# Side-chain swaps in a minibinder against beta-phosphoglucomutase

The starting design was an 86-residue minibinder that laid two helices against beta-phosphoglucomutase from Bacillaceae.

Target sequence: MTSINAVIFDLDGVLADTVEFHYLSTKKVAEHLNVPFSRKMNQQFQGMNRGHMIEQLLKQTEQPYSKKDIEHLGNLKNKHYQSYIQTLTKEDVLPGMISFLDELKENHISTAIASSSSNAQTVLENLQIIDYFDSIVPAKEVKNMKPAPEIFLKAAQELNIDPSECAAIEDSEAGIKAIKETSMFSIGVGRDSAVMKADWHVVNTQEITWPKLKREVENR

Starting design: SKEEMLRDVKELFRRHRVVRRIFRDIRSIIKELRNRIEEEVKRTGSEEAKRALKLAEELLDKNDREQDRLNDVLDLIIKIRNALRR

Predicted starting complex, target first:
Amino acid sequence: MTSINAVIFDLDGVLADTVEFHYLSTKKVAEHLNVPFSRKMNQQFQGMNRGHMIEQLLKQTEQPYSKKDIEHLGNLKNKHYQSYIQTLTKEDVLPGMISFLDELKENHISTAIASSSSNAQTVLENLQIIDYFDSIVPAKEVKNMKPAPEIFLKAAQELNIDPSECAAIEDSEAGIKAIKETSMFSIGVGRDSAVMKADWHVVNTQEITWPKLKREVENR
Amino acid sequence: SKEEMLRDVKELFRRHRVVRRIFRDIRSIIKELRNRIEEEVKRTGSEEAKRALKLAEELLDKNDREQDRLNDVLDLIIKIRNALRR
């Protein structure tokens, strides 16, 4: 039996009510390119880096494109996204997550952010929760993004805690696949079939509490 | 005053956030309903269940369109704030 000594958080859709802002900023790029973009496609893009998402949109134009085009459109997406995250306040922390972070702090559980977003620090600052985290893995230092496990393993390494003593929380298919490649205890949030494959699945972040997490780990 | 107008803008952001959360919750319920109907189609092959599945998919599409319109409102609120801050 392995106790949990760290919790590693994805940001978007776990701590931050920002999934819609990612959708909107990508939709702005799709409109610029005159290609269709849906919420279903957006869900398939969760966890991808910006360049990969942009390339998927460009492929739909059936026009040749360069790395420069990808970079330009990625910057356009980021400009839109940055405009949206300027509206964030503490009220945009997802339900129950501040209470959960308080519980982890009270129980001396280490915490880290494993987000693909280059804006993670700004989001955490605007949410007024950045001080809860012992580590924020810089997205730029991660070579292989989700569904590769690298970002989660790097988070555990930065905390100096064995992955088997970590729980990790995700709301995306790519994220759950990344966690499942490790020995971490996986927590999936939402109604997507992919997150139901986690070791512990909840529909709503409010269901995540420290006592329940301990119970779920014991009963695995 | 400009301060009063910016206070109104802050309240619009707050209210818009509440509505966005309601739409997200509704979308989640629609998806759950569609999944249950899909299971019923697999279990029975019922023509009634197949019709319900098609309607649930249409409901999801219409809800997605309303969320996009709600976000057009958000875009305007942001533009108003930016204009007032200049």
């Amino acid at each position: 039996m392995t106790s949990i000594n760290a919790v590693i958080f994805d940001l978007d859709g776990v701590l931050a009510d920002t999934v819609e802002f990612h959708y909107l900023s990508t939709k702005k790029v799709a409109e610029h390119l005159n290609v269709p973009f849906s919420r279903k496609m957006n869900q398939q893009f969760q966890g991808m880096n910006r360049g990969h998402m942009i390339e998927q949109l460009l492929k739909q134009t059936e026009q040749p494109y360069s790395k420069k085009d990808i970079e330009h459109l990625g910057n356009l997406k980021n400009k839109h996204y940055q405009s949206y995250i300027q509206t964030l306040t503490k009220e945009d922390v997802l339900p129950g997550m501040i209470s959960f972070l308080d519980e982890l702090k009270e129980n001396h559980i280490s915490t880290a952010i494993a987000s693909s977003s280059s804006n993670a620090q700004t989001v955490l600052e605007n949410l007024q929760i950045i001080d809860y985290f012992d580590s924020i893995v810089p997205a730029k230092e991660v070579k292989n993004m989700k569904p590769a496990p690298e970002i989660f393993l790097k988070a555990a390494q930065e905390l100096n805690i064995d992955p088997s003593e970590c729980a990790a929380i995700e709301d995306s298919e790519a994220g759950i696949k990344a966690i499942k490649e490790t020995s971490m205890f996986s927590i999936g949030v939402g109604r997507d079939s992919a997150v139901m494959k986690a070791d512990w699945h909840v529909v709503n972040t409010q269901e995540i509490t420290w006592p329940k997490l301990k119970r779920e780990v014991e009963n695995r | 005053s400009k301060e009063e107008m910016l206070r109104d803008v802050k309240e619009l952001f707050r209210r818009h956030r509440v509505v966005r959360r309601i739409f997200r919750d509704i979308r989640s319920i629609i998806k759950e309903l569609r999944n249950r109907i899909e299971e019923e189609v697999k279990r029975t092959g019922s023509e009634e269940a197949k019709r319900a599945l098609k309607l649930a998919e249409e409901l999801l599409d219409k809800n997605d369109r309303e969320q996009d319109r709600l976000n057009d409102v958000l875009d305007l609120i942001i533009k108003i704030r930016n204009a007032l801050r200049r």

Arginines on the binder's first helix faced the target's acidic Asp17, Glu91 and Asp92. The second helix set aspartates against the target's Lys28 and Arg39, and nonpolar side chains against its Tyr84 and Thr87. All structures and binding effects described here were computed, and none was measured at the bench. Each trial altered the working design, the best sequence so far, and was compared with it.

## Trial 1: F13W/R17V

The binder's Phe13 rested on target Thr87, and its Arg17 formed salt bridges with target Glu91 and Asp92. Swapping them for tryptophan and valine was predicted to be severely damaging. The variant could not be placed reliably on the target. Valine cannot pair with acids, and tryptophan may have been too bulky, but their effects could not be separated.

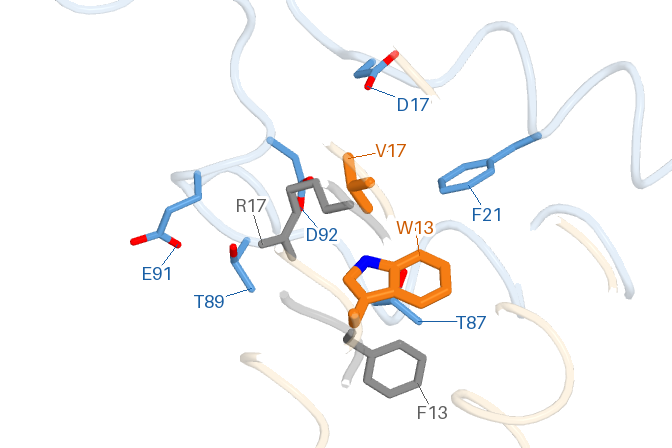
F13W and R17V near target Thr87, Glu91 and Asp92, with old side chains gray, new ones orange and target residues blue. Here and below, any dashes link polar atoms that lie close in one sampled model; some don't hold up in repeat predictions, and the text doesn't count them.

## Trial 2: R27Q/E32P

Binder Arg27 lay against the like-charged target Arg39, while binder Glu32 paired with target Arg191. This trial was predicted to be damaging. Gln27 only grazed Arg39, and Pro32 touched Arg191 without a salt bridge. Any relief of repulsion was probably outweighed by the lost charge pair or by proline's tendency to disrupt helices.

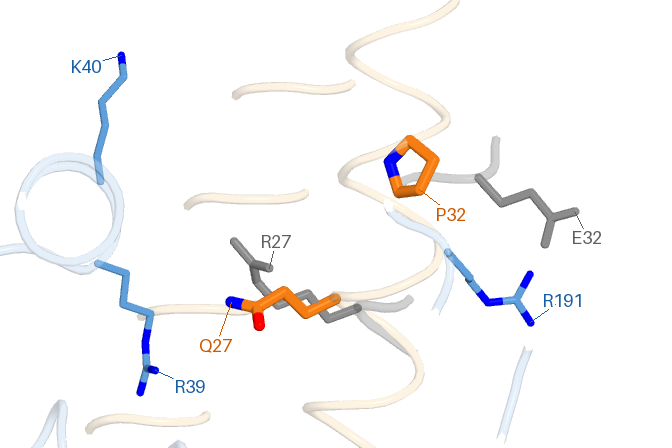
R27Q and E32P with target Arg39, Lys40 and Arg191.

## Trial 3: R24H/L74H

Histidines replaced binder Arg24, which paired with target Asp17, and binder Leu74, which leaned on target Tyr84. The prediction was for severe damage. His24 made no lasting contact, while His74 touched target Phe21, Tyr84 and Thr87. Shorter and usually uncharged, histidine was probably a poor substitute for arginine, and its polar ring may not have suited the aromatic patch.

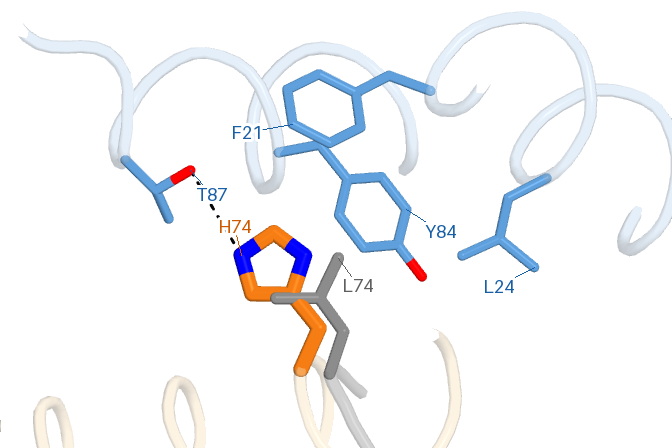
L74H among target Phe21, Leu24, Tyr84 and Thr87.

## Trial 4: R17S/R20K

Binder Arg17, the partner of target Glu91 and Asp92, became serine, and binder Arg20, which lay on target Phe21, became lysine. The pair was predicted to be tolerated but was not carried forward. Ser17 hydrogen-bonded to Asp92. Lys20 formed a salt bridge with that same acid and a hydrogen bond to the backbone of target Asp17, so it may have taken over part of Arg17's role.

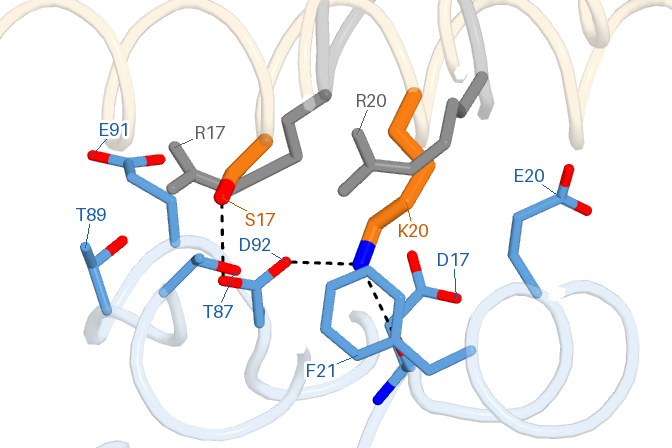
R17S and R20K near target Asp17, Phe21, Glu91 and Asp92.

## Trial 5: R21N/D68Y

Binder Arg21 paired with target Asp17 and hydrogen-bonded to the backbone of target Glu91. Binder Asp68 hydrogen-bonded to target Tyr23 and paired with target Arg39. Introducing asparagine and tyrosine was predicted to be highly damaging, and no dependable binding arrangement emerged. Each helix had given up a charged anchor, and either loss might have been responsible.

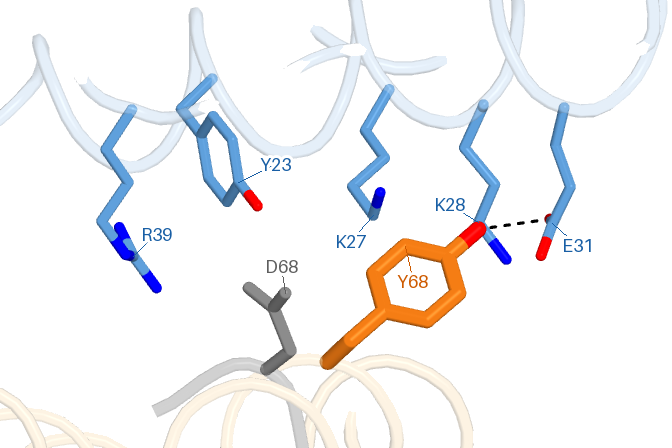
D68Y near target Tyr23, Lys27 and Arg39.

## Trial 6: K31M/N71A

Binder Lys31 only brushed target Gln43, whereas binder Asn71 hydrogen-bonded to target Glu20 and touched target Leu24. These swaps were predicted to be advantageous, and both entered the working design. Met31 remained peripheral, and Ala71 kept only the Leu24 contact. A small, helix-favoring methyl group plausibly suited that leucine better than a polar amide did, although Met31 may also have contributed.

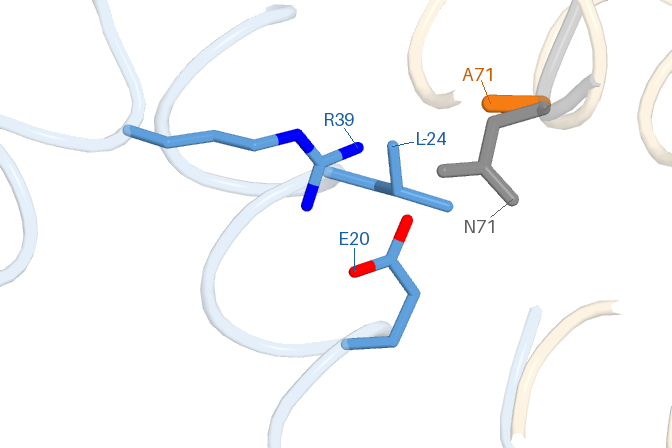
N71A beside target Glu20, Leu24 and Arg39.

## Trial 7: R21K/Q67Y

Binder Arg21 still paired with target Asp17, and binder Gln67 lay against target Arg39. Lysine and tyrosine were predicted to be tolerated, leaving the working design unchanged. Lys21 traded the salt bridge for a hydrogen bond to the backbone of target Glu91, while Tyr67 touched Arg39 and hydrogen-bonded to target Glu20. Gains and losses apparently balanced.

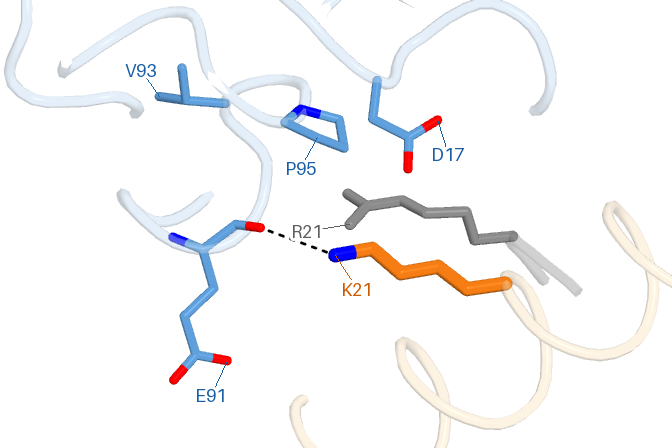
R21K near target Asp17, Glu91, Val93 and Pro95.

## Trial 8: E32I/I78W

Binder Glu32 paired with target Arg191, and binder Ile78 sat against target Tyr84 and Thr87. Isoleucine and tryptophan in their places were predicted to be severely damaging. Ile32 touched Arg191 but offered no charge. Trp78 left both of the old partners for target Ser83, hydrogen-bonding to its backbone. The large ring may not have fitted the original niche, and the salt bridge lost at position 32 echoed trial 2.

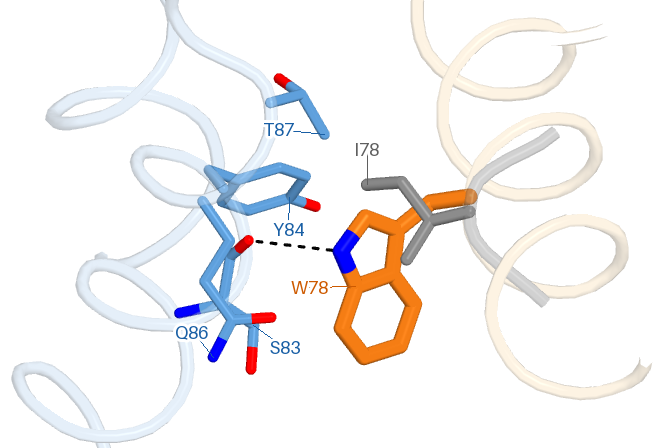
I78W near target Ser83, Tyr84, Gln86 and Thr87.

## Trial 9: D8I/V73I

Neither Asp8 nor Val73 of the binder touched the target consistently. Changing both to isoleucine was predicted to be tolerated, and neither swap was kept. The new side chains also stayed clear of the target, which probably explained the lack of effect.

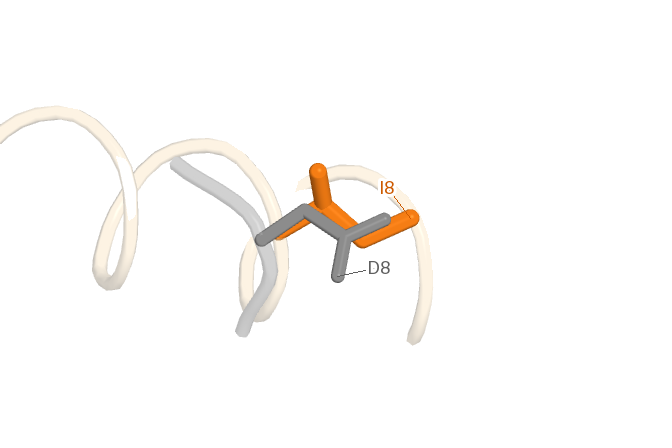
D8I, with no target residue near enough to be drawn.

## Trial 10: R21W/R86Q

Tryptophan replaced binder Arg21, the partner of target Asp17, and glutamine replaced binder Arg86, which lay off the interface. The result was predicted to be advantageous and became the working design. Trp21 settled against Asp92, Leu94 and Pro95 in a target loop, and binder Ile29 gained contact with target Arg191. Gln86 made no stable contact. Covering the loop's nonpolar surface with a broad ring was the likelier source of the gain, although the swaps were not tested separately.

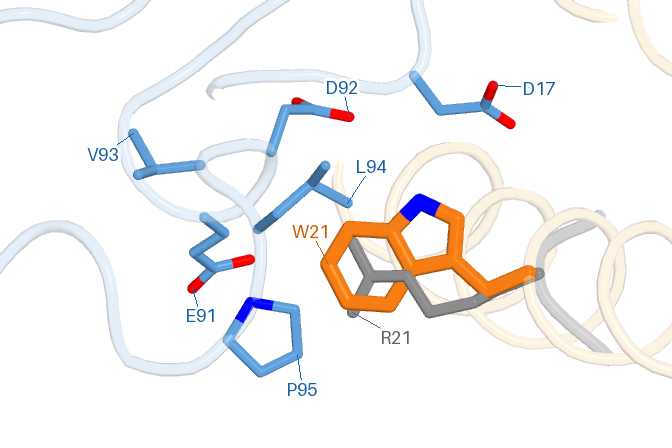
R21W beside target Asp17, Asp92, Leu94 and Pro95.

## Trial 11: S28G/L70F

Binder Ser28 touched target Arg191, while binder Leu70 had no regular target partner. Glycine and phenylalanine were predicted to be advantageous, and both were carried forward. Gly28 barely reached Arg191, Phe70 stayed off the interface, and binder Asp72 gained a salt bridge with target Lys27. The swapped residues' own contacts did not explain the gain; a subtle shift of the helices was one possibility.

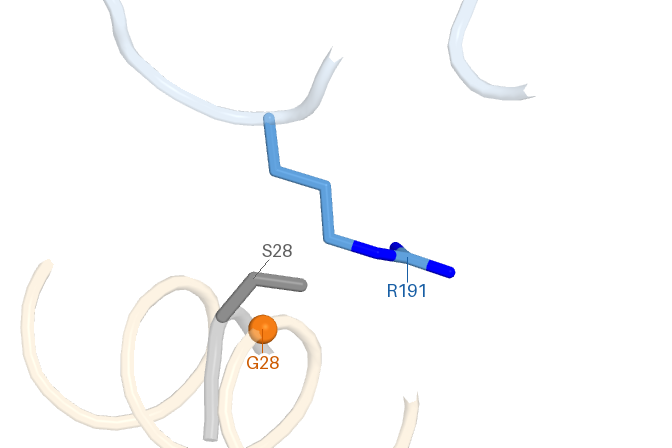
S28G beside target Arg191.

## Trial 12: M31E/D68V

Binder Met31 skimmed target Gln43, while binder Asp68 engaged target Tyr23, Lys27 and Arg39. Severe damage was predicted for the change to glutamate and valine, and the variant had no trustworthy placement. Valine could supply neither the hydrogen bond to Tyr23 nor the salt bridge to Arg39. Together with trial 5, this suggested that Asp68 mattered, though a second swap accompanied its loss each time.

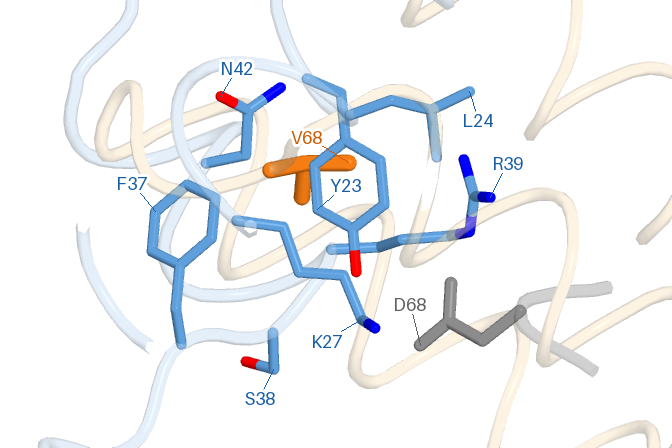
D68V, overlaid on the working design's pose, near target Tyr23, Lys27 and Arg39.

## Trial 13: D61K/R81S

Binder Asp61 paired with target Lys40, and binder Arg81 lightly touched target Gln86 and Thr87. Lysine and serine were predicted to be tolerated but were not adopted. Neither held a target contact, and binder Leu60 also lost touch with Lys40. Since even a charge reversal made little difference, this salt bridge probably contributed little.

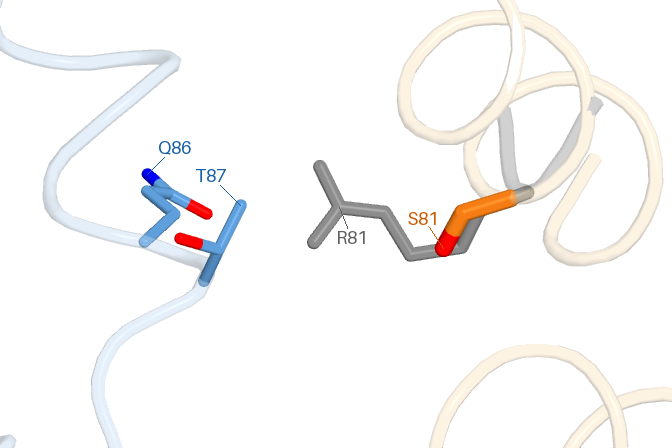
R81S near target Gln86 and Thr87.

## Trial 14: W21R/Q67F

Binder Trp21, which covered the target loop from Asp92 to Pro95, reverted to arginine, and binder Gln67, next to target Arg39, became phenylalanine. The combination was predicted to be damaging. Arg21 regained its links to target Asp17 and the Glu91 backbone but left the loop patch, while Phe67 touched target Glu20 and Arg39. Phe67 may have shared the blame, but the result agreed with trial 10 in favoring tryptophan at position 21.

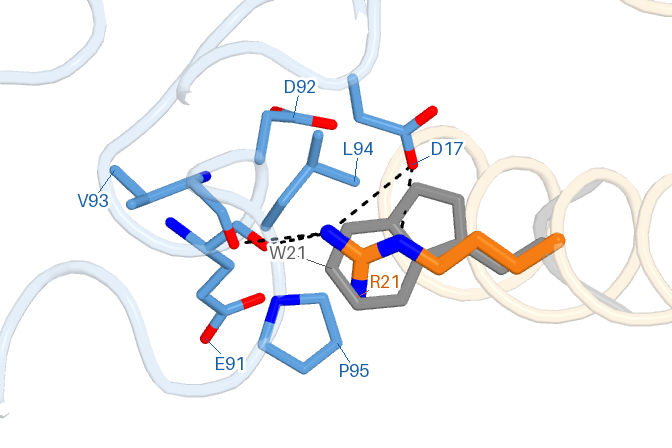
W21R near target Asp17, Glu91, Leu94 and Pro95.

## Trial 15: F13L/A71F

Binder Phe13 rested on target Thr87, and binder Ala71 on target Leu24. Leucine and phenylalanine were predicted to be highly damaging. Leu13 kept the Thr87 contact, and Phe71 touched both Leu24 and target Glu20. A bulky ring beside an acid, where alanine had sufficed, may have crowded the interface. A cost from losing the ring of Phe13 could not be excluded.

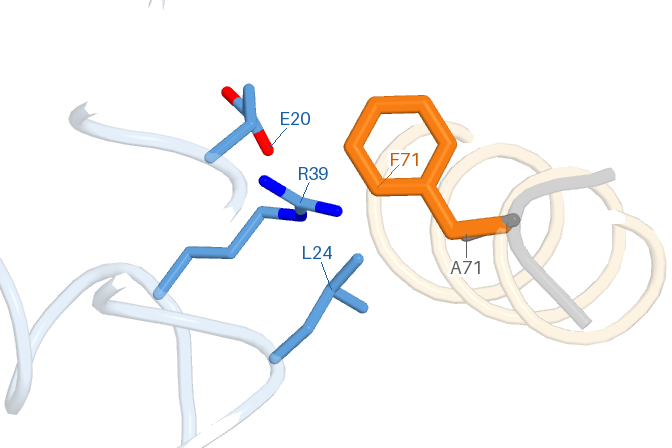
A71F beside target Glu20, Leu24 and Arg39.

## Trial 16: R20Y/R81M

Binder Arg20 lay on target Phe21, and binder Arg81 grazed target Gln86 and Thr87. Tyrosine and methionine were predicted to be severely damaging. Tyr20 hydrogen-bonded to target Glu20 and Arg39, and Met81 touched Thr87, but binder Arg14 lost its salt bridge to target Glu91 and binder Arg17 lost contacts with the same residue. Because serine had been tolerated at position 81, Tyr20 was the stronger suspect, perhaps displacing the first helix.

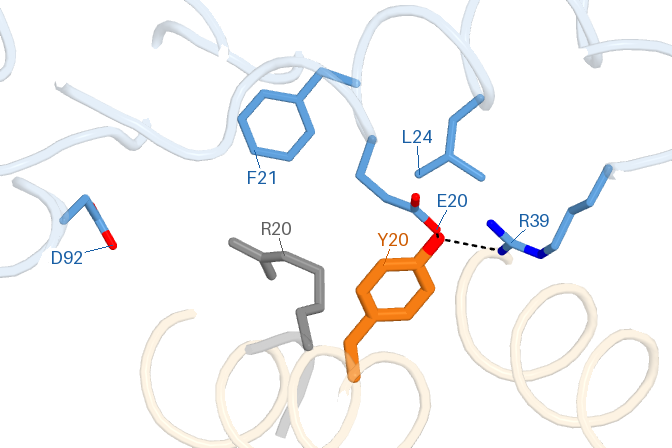
R20Y near target Glu20, Phe21, Arg39 and Asp92.

## The final design

The best design came from trial 11 and carried R21W/S28G/K31M/L70F/N71A/R86Q. It was predicted to bind far better than the starting design, and its interface was modelled with confidence.

Final design: SKEEMLRDVKELFRRHRVVRWIFRDIRGIIMELRNRIEEEVKRTGSEEAKRALKLAEELLDKNDREQDRFADVLDLIIKIRNALRQ

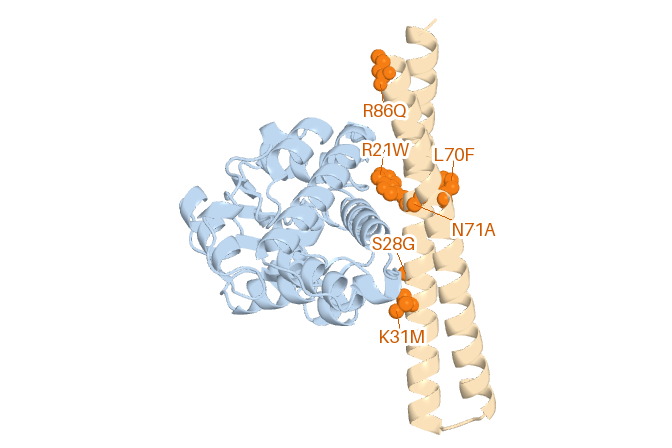
The final complex, with the target pale blue, the binder pale orange and side chains that differ from the start as orange spheres.

## What this target wants from a binder

On the binder's first helix, the predictions favored positive side chains at positions 14, 17, 20 and 24, around the target's Asp17, Glu91 and Asp92, with some freedom in which one supplied the charge. They favored tryptophan at position 21, over the target's Leu94 and Pro95, and glutamate at 32, opposite its Arg191. Designs that fared well also kept Phe13 on target Thr87.

On the second helix, the predictions favored aspartate at position 68, facing the target's Tyr23 and Arg39, and a small residue at 71, against its Leu24. Medium-sized aliphatic side chains at 74 and 78 suited the surface around target Tyr84. Binder Asp72 and Asp75 paired with target Lys27 and Lys28, although neither was varied, while the salt bridge from position 61 appeared dispensable.

The swaps to avoid, as inferred from paired changes, were large rings at positions 20, 71 and 78, histidines at 24 and 74, proline within the first helix, and loss of the acid at 32 or 68. New contacts alone did not ensure better predicted binding, especially when established ones were lost in exchange.